# Antibody Fv variants against a Morganella YgiT-type zinc finger protein

Target, the YgiT-type zinc finger protein: MKDMESCPVCGEGSLHPAQEEVEIEYKSEKHSVTLMSHICDECGSEIATREDAKRNKDTVIALHQERDSRR

Starting Fv: VH: QVQLVQSGAEVKKPGASVKVSCKASGYISTTVFMHWVRQAPGQGLEWMGTIFIGIGKTNYAQKFQGRVSMTRDTSTSTVYMELSSLRYEDTAVYYCARDQRVGLDDYGRVRGDYMAYWGQGTLVTVSS VL: QSVLTQPASVSGSPGQSITISCTGTSSDIGLFNYVSWYQQHPGKAPKLMIYEVSKRASGVSSRFSGSKSGNTASLTISGLQAEDEADYYCFSLVSARYRVFGGGTKLTVL

Here is the predicted structure of the unmutated complex.
Amino acid sequence: MKDMESCPVCGEGSLHPAQEEVEIEYKSEKHSVTLMSHICDECGSEIATREDAKRNKDTVIALHQERDSRR
Amino acid sequence: QVQLVQSGAEVKKPGASVKVSCKASGYISTTVFMHWVRQAPGQGLEWMGTIFIGIGKTNYAQKFQGRVSMTRDTSTSTVYMELSSLRYEDTAVYYCARDQRVGLDDYGRVRGDYMAYWGQGTLVTVSS
Amino acid sequence: QSVLTQPASVSGSPGQSITISCTGTSSDIGLFNYVSWYQQHPGKAPKLMIYEVSKRASGVSSRFSGSKSGNTASLTISGLQAEDEADYYCFSLVSARYRVFGGGTKLTVL
Repeated sequence: MKDMESCPVCGEGSLHPAQEEVEIEYKSEKHSVTLMSHICDECGSEIATREDAKRNKDTVIALHQERDSRR
Repeated sequence: QVQLVQSGAEVKKPGASVKVSCKASGYISTTVFMHWVRQAPGQGLEWMGTIFIGIGKTNYAQKFQGRVSMTRDTSTSTVYMELSSLRYEDTAVYYCARDQRVGLDDYGRVRGDYMAYWGQGTLVTVSS
Repeated sequence: QSVLTQPASVSGSPGQSITISCTGTSSDIGLFNYVSWYQQHPGKAPKLMIYEVSKRASGVSSRFSGSKSGNTASLTISGLQAEDEADYYCFSLVSARYRVFGGGTKLTVL
């Protein structure tokens, strides 16, 4: 079982994984993507962990590649 | 896009309790805070407490500790605030307010807790 | 219990700039960058204007800006307009678990 990470901002809360669909624009078209983060259950800080950041970057890259492949 | 709809106005006698509901519509994440804020007539905003919806973890302002209870029902996307042992000075409009997640364009960015969406308010009148 | 102190009222003429202050202790303002500002017109719920000290909420005019220096956060409204007349509240974490509003400032546009 993986323990939840302690909040690096306040030192008191635990980080909980979260996701949100956001709209981004690429080549004059709007796209909906799901981004990952973690939220502290005490101070409310939202943190992109290293894993979140990599996944979010990969998601955006894949969207750009899919769009670039259309005719 | 998220809307918060609160239960209707209430009239209560001193010593009674009141339970106000706040229902969120739309797609609702459970990794958010729902805050309760009240405003007595002609007065400023007063933070009462918060609930982290996913696990039901609460933090109450010291003034209300022992008299307030905040709960949630994730199956109906509803949060409740109950205030007991009501007094005349508890006459106020009670708001629920939810933070909003912002986009993560800025990796590693830290954001604080803030109230982006507000309910319409629920007037609770305490009178004999 | 921590208190965030705001002036009770401020006033300005259309087109001017005004600043509303919010002063606390180092534990209220200086330890966390989580100051937010709310606008409230009579009979309406508050509206988020500024979060994280200086970031504008979605749809908020660039005439609104926020800053912090030491234990004082500031909301500045440039190009003052009649619709800016409202009550303004600052809000901050005072610890990991507790939050507080400032006492509020009534802005009058003369």

All structures and changes in binding described here were predicted computationally, and none was measured in the lab.

## The target's helix and acidic residues

The first variant changed heavy Y to L at position 107 (each chain is numbered sequentially). The tyrosine had rested against target A53, N56 and K57. The variant ranked level with the starting design, which remained the parent. Leucine found no lasting contact, while heavy R101 gained packing against target E46, so the ring appeared dispensable.

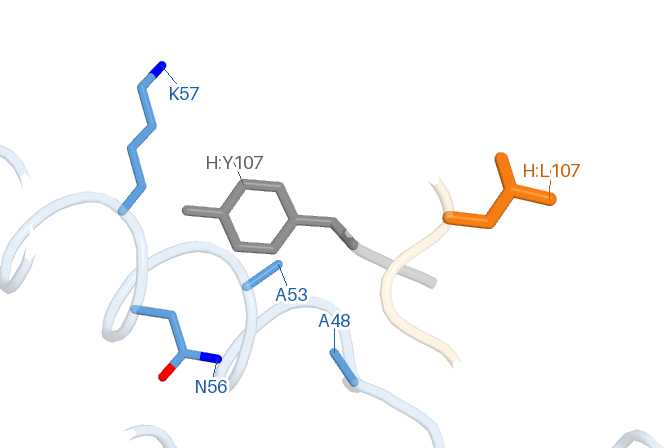
Heavy Y to L at position 107, with the old side chain gray, the new one orange, and target A48, A53, N56 and K57 blue. In every panel, a dashed line is a polar contact in that particular model; a bond that most other predictions lack is treated as absent in the text.

Light R to H at position 97 replaced an arginine lying against target E42. The ranking hardly moved, and the mutation was not kept. Histidine preserved the contact and hydrogen-bonded to E42, which may have made it an adequate substitute.

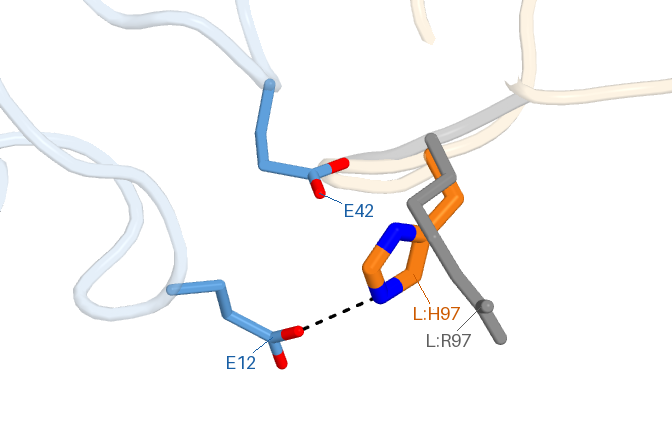
Light R to H at position 97, with target E12 and E42.

Heavy T to L at position 31 altered a contact with target A18. This variant also ranked alongside the parent and was set aside. The longer leucine reached target H16 as well, with no evident benefit.

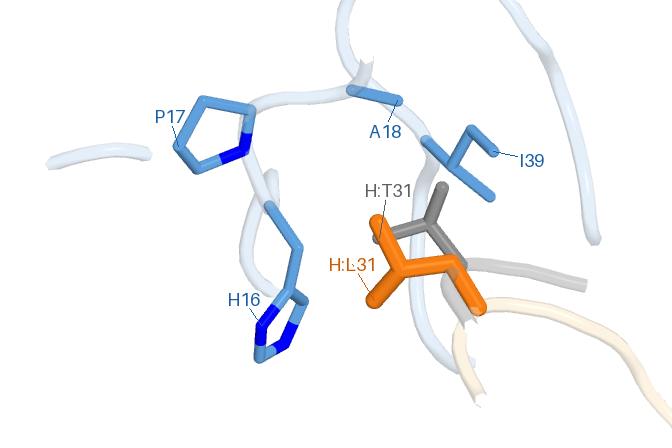
Heavy T to L at position 31, near target H16 and A18.

Heavy R to E at position 101 reversed a charge that had formed salt bridges with target E20 and E46. The variant ranked far lower and could not be placed reliably on the target. A carboxylate facing those glutamates probably replaced attraction with repulsion.

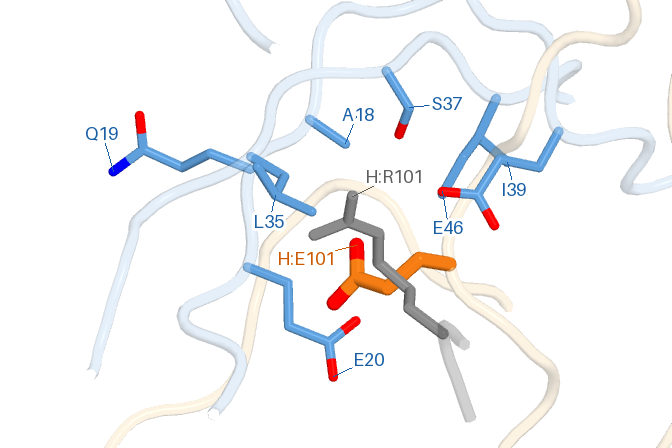
Heavy R to E at position 101, overlaid on the parent's pose near target E20 and E46.

One variant combined heavy K to P at position 57, light F to M at position 32 and light L to D at position 93. The lysine had salt-bridged target D41 and E42, the phenylalanine had touched target V9, and the leucine target C43. It ranked far below the parent, with no dependable binding mode. Losing salt bridges while adding an acid near an acidic loop was a plausible cause, though no mutation was isolated.

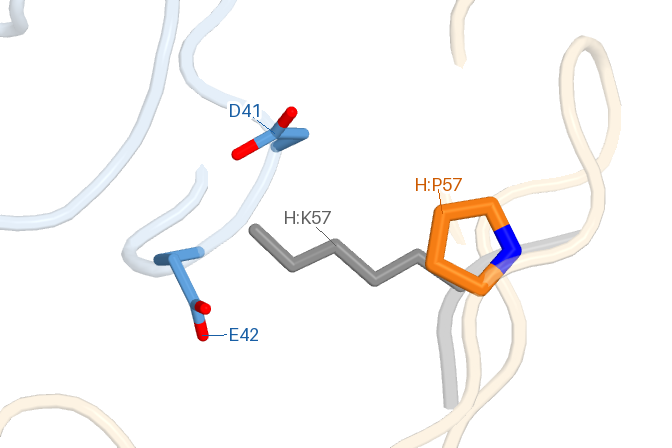
Heavy K to P at position 57, overlaid on the parent's pose beside target D41 and E42.

## Heavy CDR3 and light CDR1

Heavy D to V at position 105 changed a residue with no stable target partner. The variant ranked higher and became the parent. Valine only grazed target E46 and A48, and heavy Y107 lost its contact with target N56. Removing a negative charge near E46 seemed a likelier explanation than new packing.

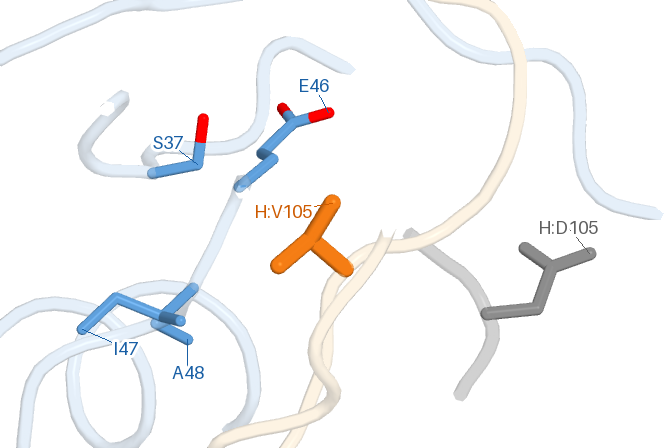
Heavy D to V at position 105, with the earlier binder overlaid on the new pose near target E46 and A48.

Light F to T at position 32 removed a ring that had leaned on target V9. The rank was essentially unchanged, so the parent stayed. Threonine made no persistent contact, suggesting that this packing contributed little.

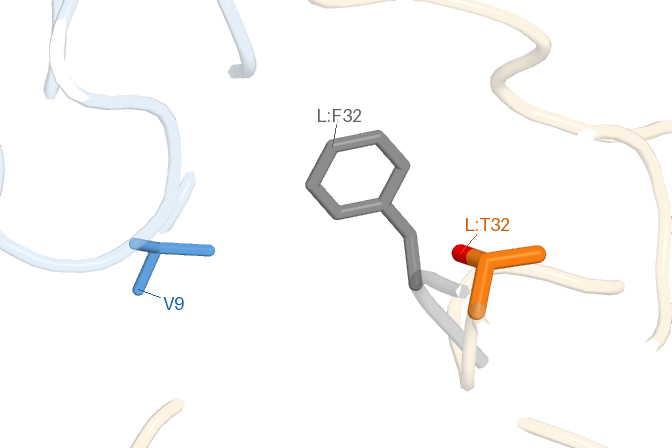
Light F to T at position 32, beside target V9.

Heavy V to I at position 105 came with heavy Y to V at position 107 and light R to P at position 99. In the parent, the valine had grazed target E46 and A48, the tyrosine had touched target A53, and the arginine had hydrogen-bonded to the target E42 backbone. The combination ranked lower. Heavy V107 met target A48 and A53, but heavy I105 and light P99 held no contact, and packing by heavy K57, light F32 and light L93 was reduced or lost. Proline cannot donate the arginine's hydrogen bond and may have distorted its loop, although the other mutations could have contributed.

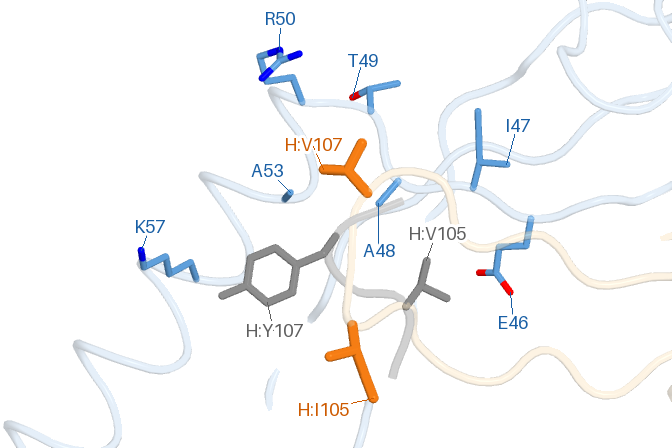
Heavy V to I at position 105 and Y to V at position 107, near target E46, A48 and A53.

Heavy V to K at position 102 replaced a residue that only brushed target E20. It ranked about even with the parent and was dropped. Lysine likewise only brushed E20, forming no salt bridge despite the opposite charges.

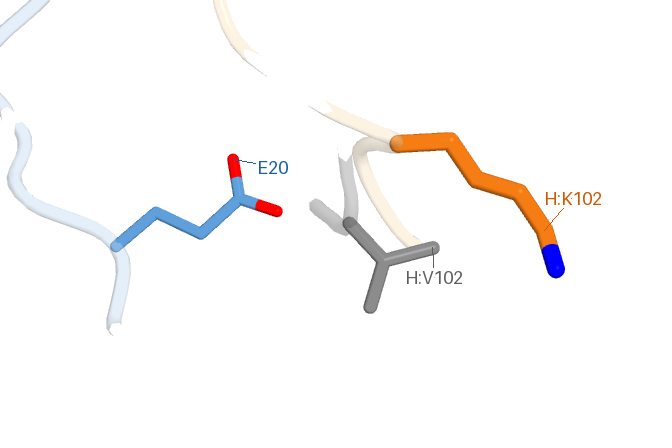
Heavy V to K at position 102, beside target E20.

The next variant carried heavy G to K at position 54, heavy Y to E at position 107 and light L to F at position 31. Only the tyrosine had held a steady contact, with target A53. The variant ranked higher, and all three mutations were carried forward. Heavy K54 lay against target H16, heavy E107 salt-bridged target R50, and light F31 skimmed target V9. Heavy L104 gained packing with target I47 and a backbone hydrogen bond to target N56, while heavy G108 paired backbones with target A48. Charge pairing may have helped seat the loop, but its share was not separated.

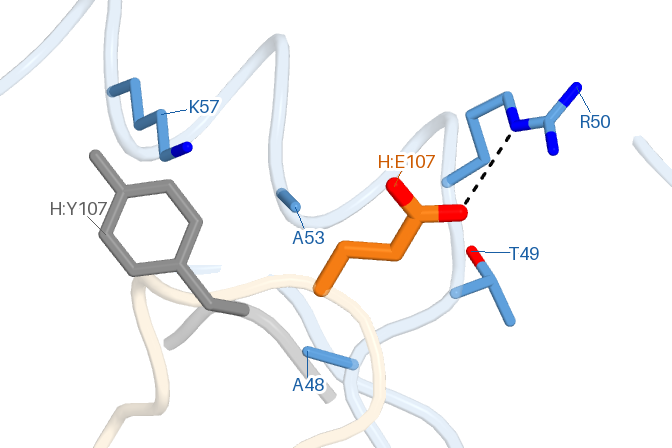
Heavy Y to E at position 107, near target R50 and A53.

## The target's strands and the loop around E42

Three heavy mutations were made together: F to R at position 52, R to V at position 101 and V to I at position 110. The phenylalanine had covered target H16, I39 and D41. The arginine had touched target E20 and I39 and salt-bridged E46, and the valine had met target I47. This variant ranked far lower, and its placement was uncertain. Loss of the aromatic packing, the salt bridge or both probably mattered.

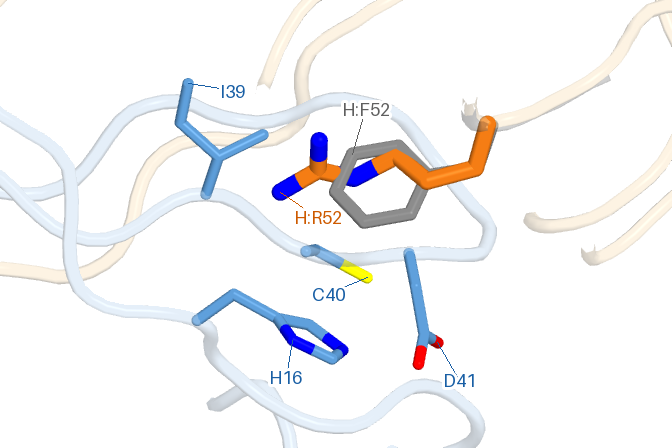
Heavy F to R at position 52, overlaid on the parent's pose near target H16, I39 and D41.

Another heavy-chain variant changed F to Y at position 33, K to R at position 54 and R to I at position 111. The phenylalanine had contacted target D41, E42 and G44, and the lysine target H16. The arginine had held target E46 through a salt bridge and a backbone hydrogen bond. The result ranked far below the parent and gave no trustworthy complex. Removing the charge was the most drastic change chemically, though the added tyrosine hydroxyl might also have crowded the target loop.

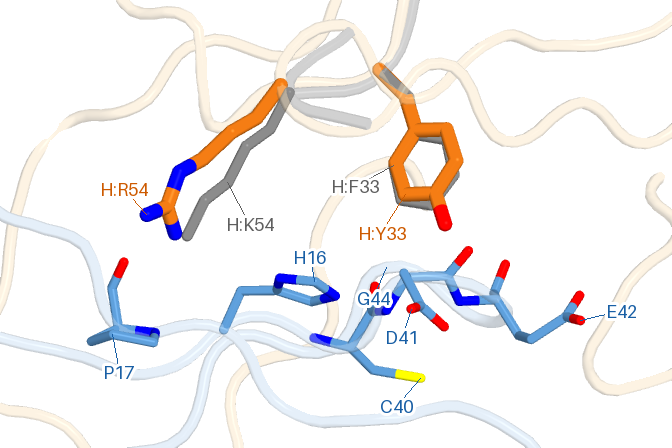
Heavy F to Y at position 33 and K to R at position 54, overlaid on the parent's pose near target H16, D41 and E42.

Heavy T to D at position 31 was joined by heavy R to T at position 109 and light A to S at position 96. The threonine had touched target A18, and the arginine had paired backbones with target A48. The alanine had touched target C10 and E12 and paired backbones with C43. Ranking higher, this variant became the parent. Heavy D31 added a hydrogen bond to the target Q19 backbone, heavy T109 only skimmed target E46 to A48, and light S96 kept alanine's contacts. Elsewhere, heavy K54 hydrogen-bonded to the target P17 backbone, heavy D106 salt-bridged target K57 and heavy E107 reached target T49, while heavy F33 lost target E42. The new polar contacts may jointly have accounted for the gain.

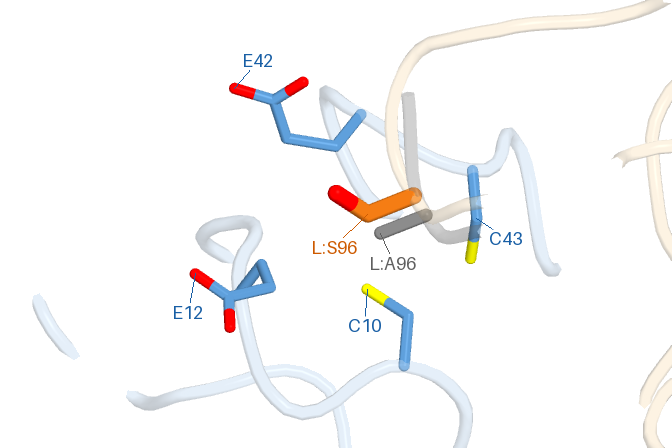
Light A to S at position 96, near target C10, E12 and C43.

Tyrosines were then introduced as heavy K to Y at position 57, heavy E to Y at position 107 and light R to Y at position 99. The lysine had salt-bridged target D41 and E42, the glutamate had lain against target T49 and R50, and the arginine had bonded to the target E42 backbone. The variant ranked far lower, with no reliable pose. Since earlier parents had tolerated heavy Y107, losing the positive charges near E42 was the likelier cause.

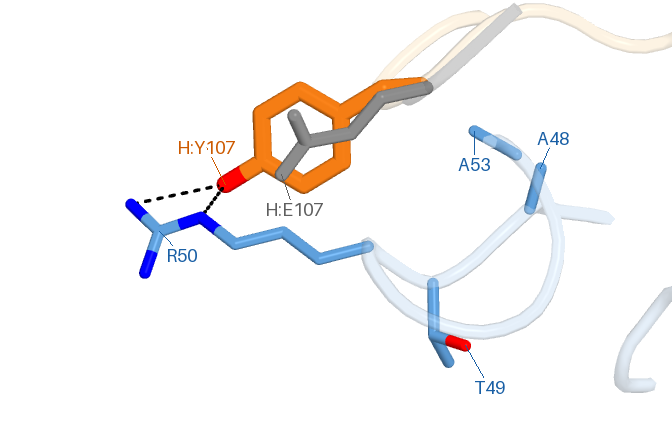
Heavy E to Y at position 107, near target T49 and R50.

## Heavy CDR3 along target E46 to A48

One heavy-chain variant combined R to F at position 101, G to E at position 108 and T to P at position 109. The arginine had contacted target E20, I39 and E46 and bonded to the G44 backbone. The glycine had paired backbones with target A48, and the threonine had skimmed target E46 to A48. It ranked lower. Heavy F101 rested on target E20 and V22, heavy E108 had no steady partner, heavy P109 grazed target E46, and light R97 lost its packing with target E42. The missing hydrogen bonds probably outweighed the ring's new contact.

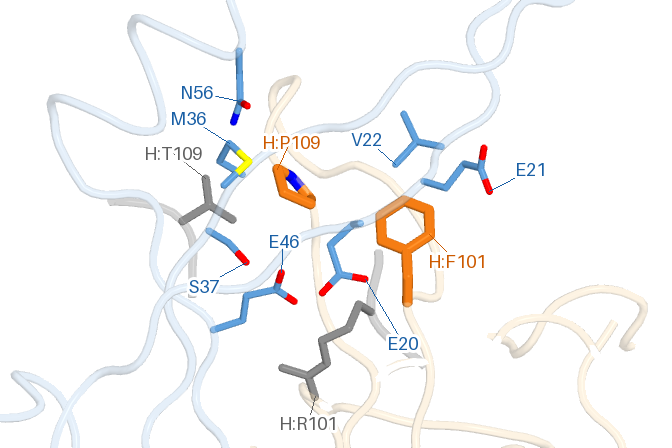
Heavy R to F at position 101 and T to P at position 109, near target E20, V22 and E46.

Heavy N to Y at position 59 accompanied heavy R to I at position 101 and heavy G to Y at position 103. The asparagine had hydrogen-bonded to target E42 and the glycine's backbone to target E46, while the arginine had the contacts just described. This too ranked below the parent. Heavy Y59 touched target E42 and bonded to the D41 backbone, heavy I101 met target E20 and E46, and heavy Y103 reached target L35. Further contacts formed with target E42 and S45, but heavy L104 lost target I47. The added packing apparently could not replace the lost charge and hydrogen bonds.

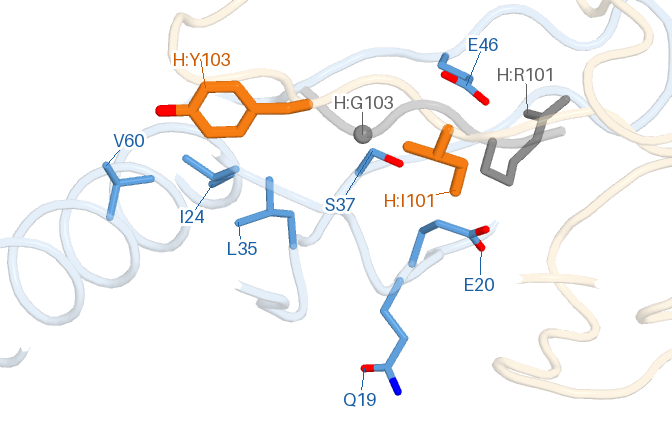
Heavy R to I at position 101 and G to Y at position 103, near target E20, L35 and E46.

## The whole interface

The best design carried heavy D31, K54, V105, E107 and T109 with light F31 and S96. It ranked far higher than the start, and its interface was predicted with moderate confidence.

Its sequence: VH: QVQLVQSGAEVKKPGASVKVSCKASGYISTDVFMHWVRQAPGQGLEWMGTIFIKIGKTNYAQKFQGRVSMTRDTSTSTVYMELSSLRYEDTAVYYCARDQRVGLVDEGTVRGDYMAYWGQGTLVTVSS VL: QSVLTQPASVSGSPGQSITISCTGTSSDIGFFNYVSWYQQHPGKAPKLMIYEVSKRASGVSSRFSGSKSGNTASLTISGLQAEDEADYYCFSLVSSRYRVFGGGTKLTVL

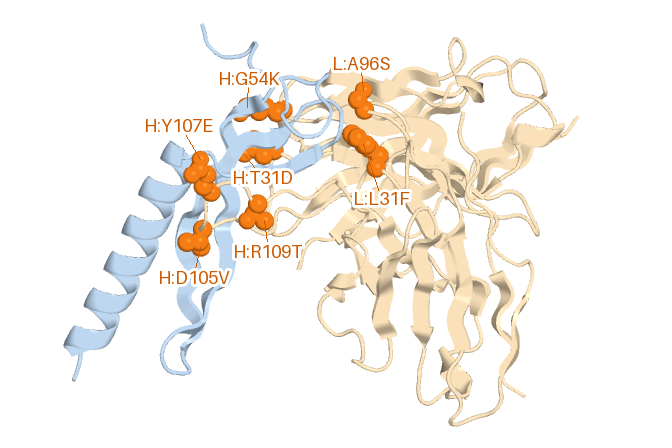
The final complex, with the target pale blue, the binder pale orange and the mutated side chains as orange spheres.

The predictions favored positive side chains facing the target's acids: heavy K57 and light R99 around target D41 and E42, and heavy R101 and R111 near target E46. Every variant that replaced one ranked lower, although only heavy R101 was mutated alone. They also appeared to favor phenylalanines at heavy 33 and 52, and glycines at heavy 103 and 108, whose backbones bonded to target E46 and A48.

Valine was preferred to aspartate at heavy 105 and ended up against target K57 and V60. Acids at heavy 106 and 107 suited the basic helix, and hydrogen-bonding side chains at heavy 31 and 54 reached the target backbone, though none of these was tested alone. The predictions disfavored acids near target E46 and combinations that traded charge or hydrogen bonds for bulk or proline.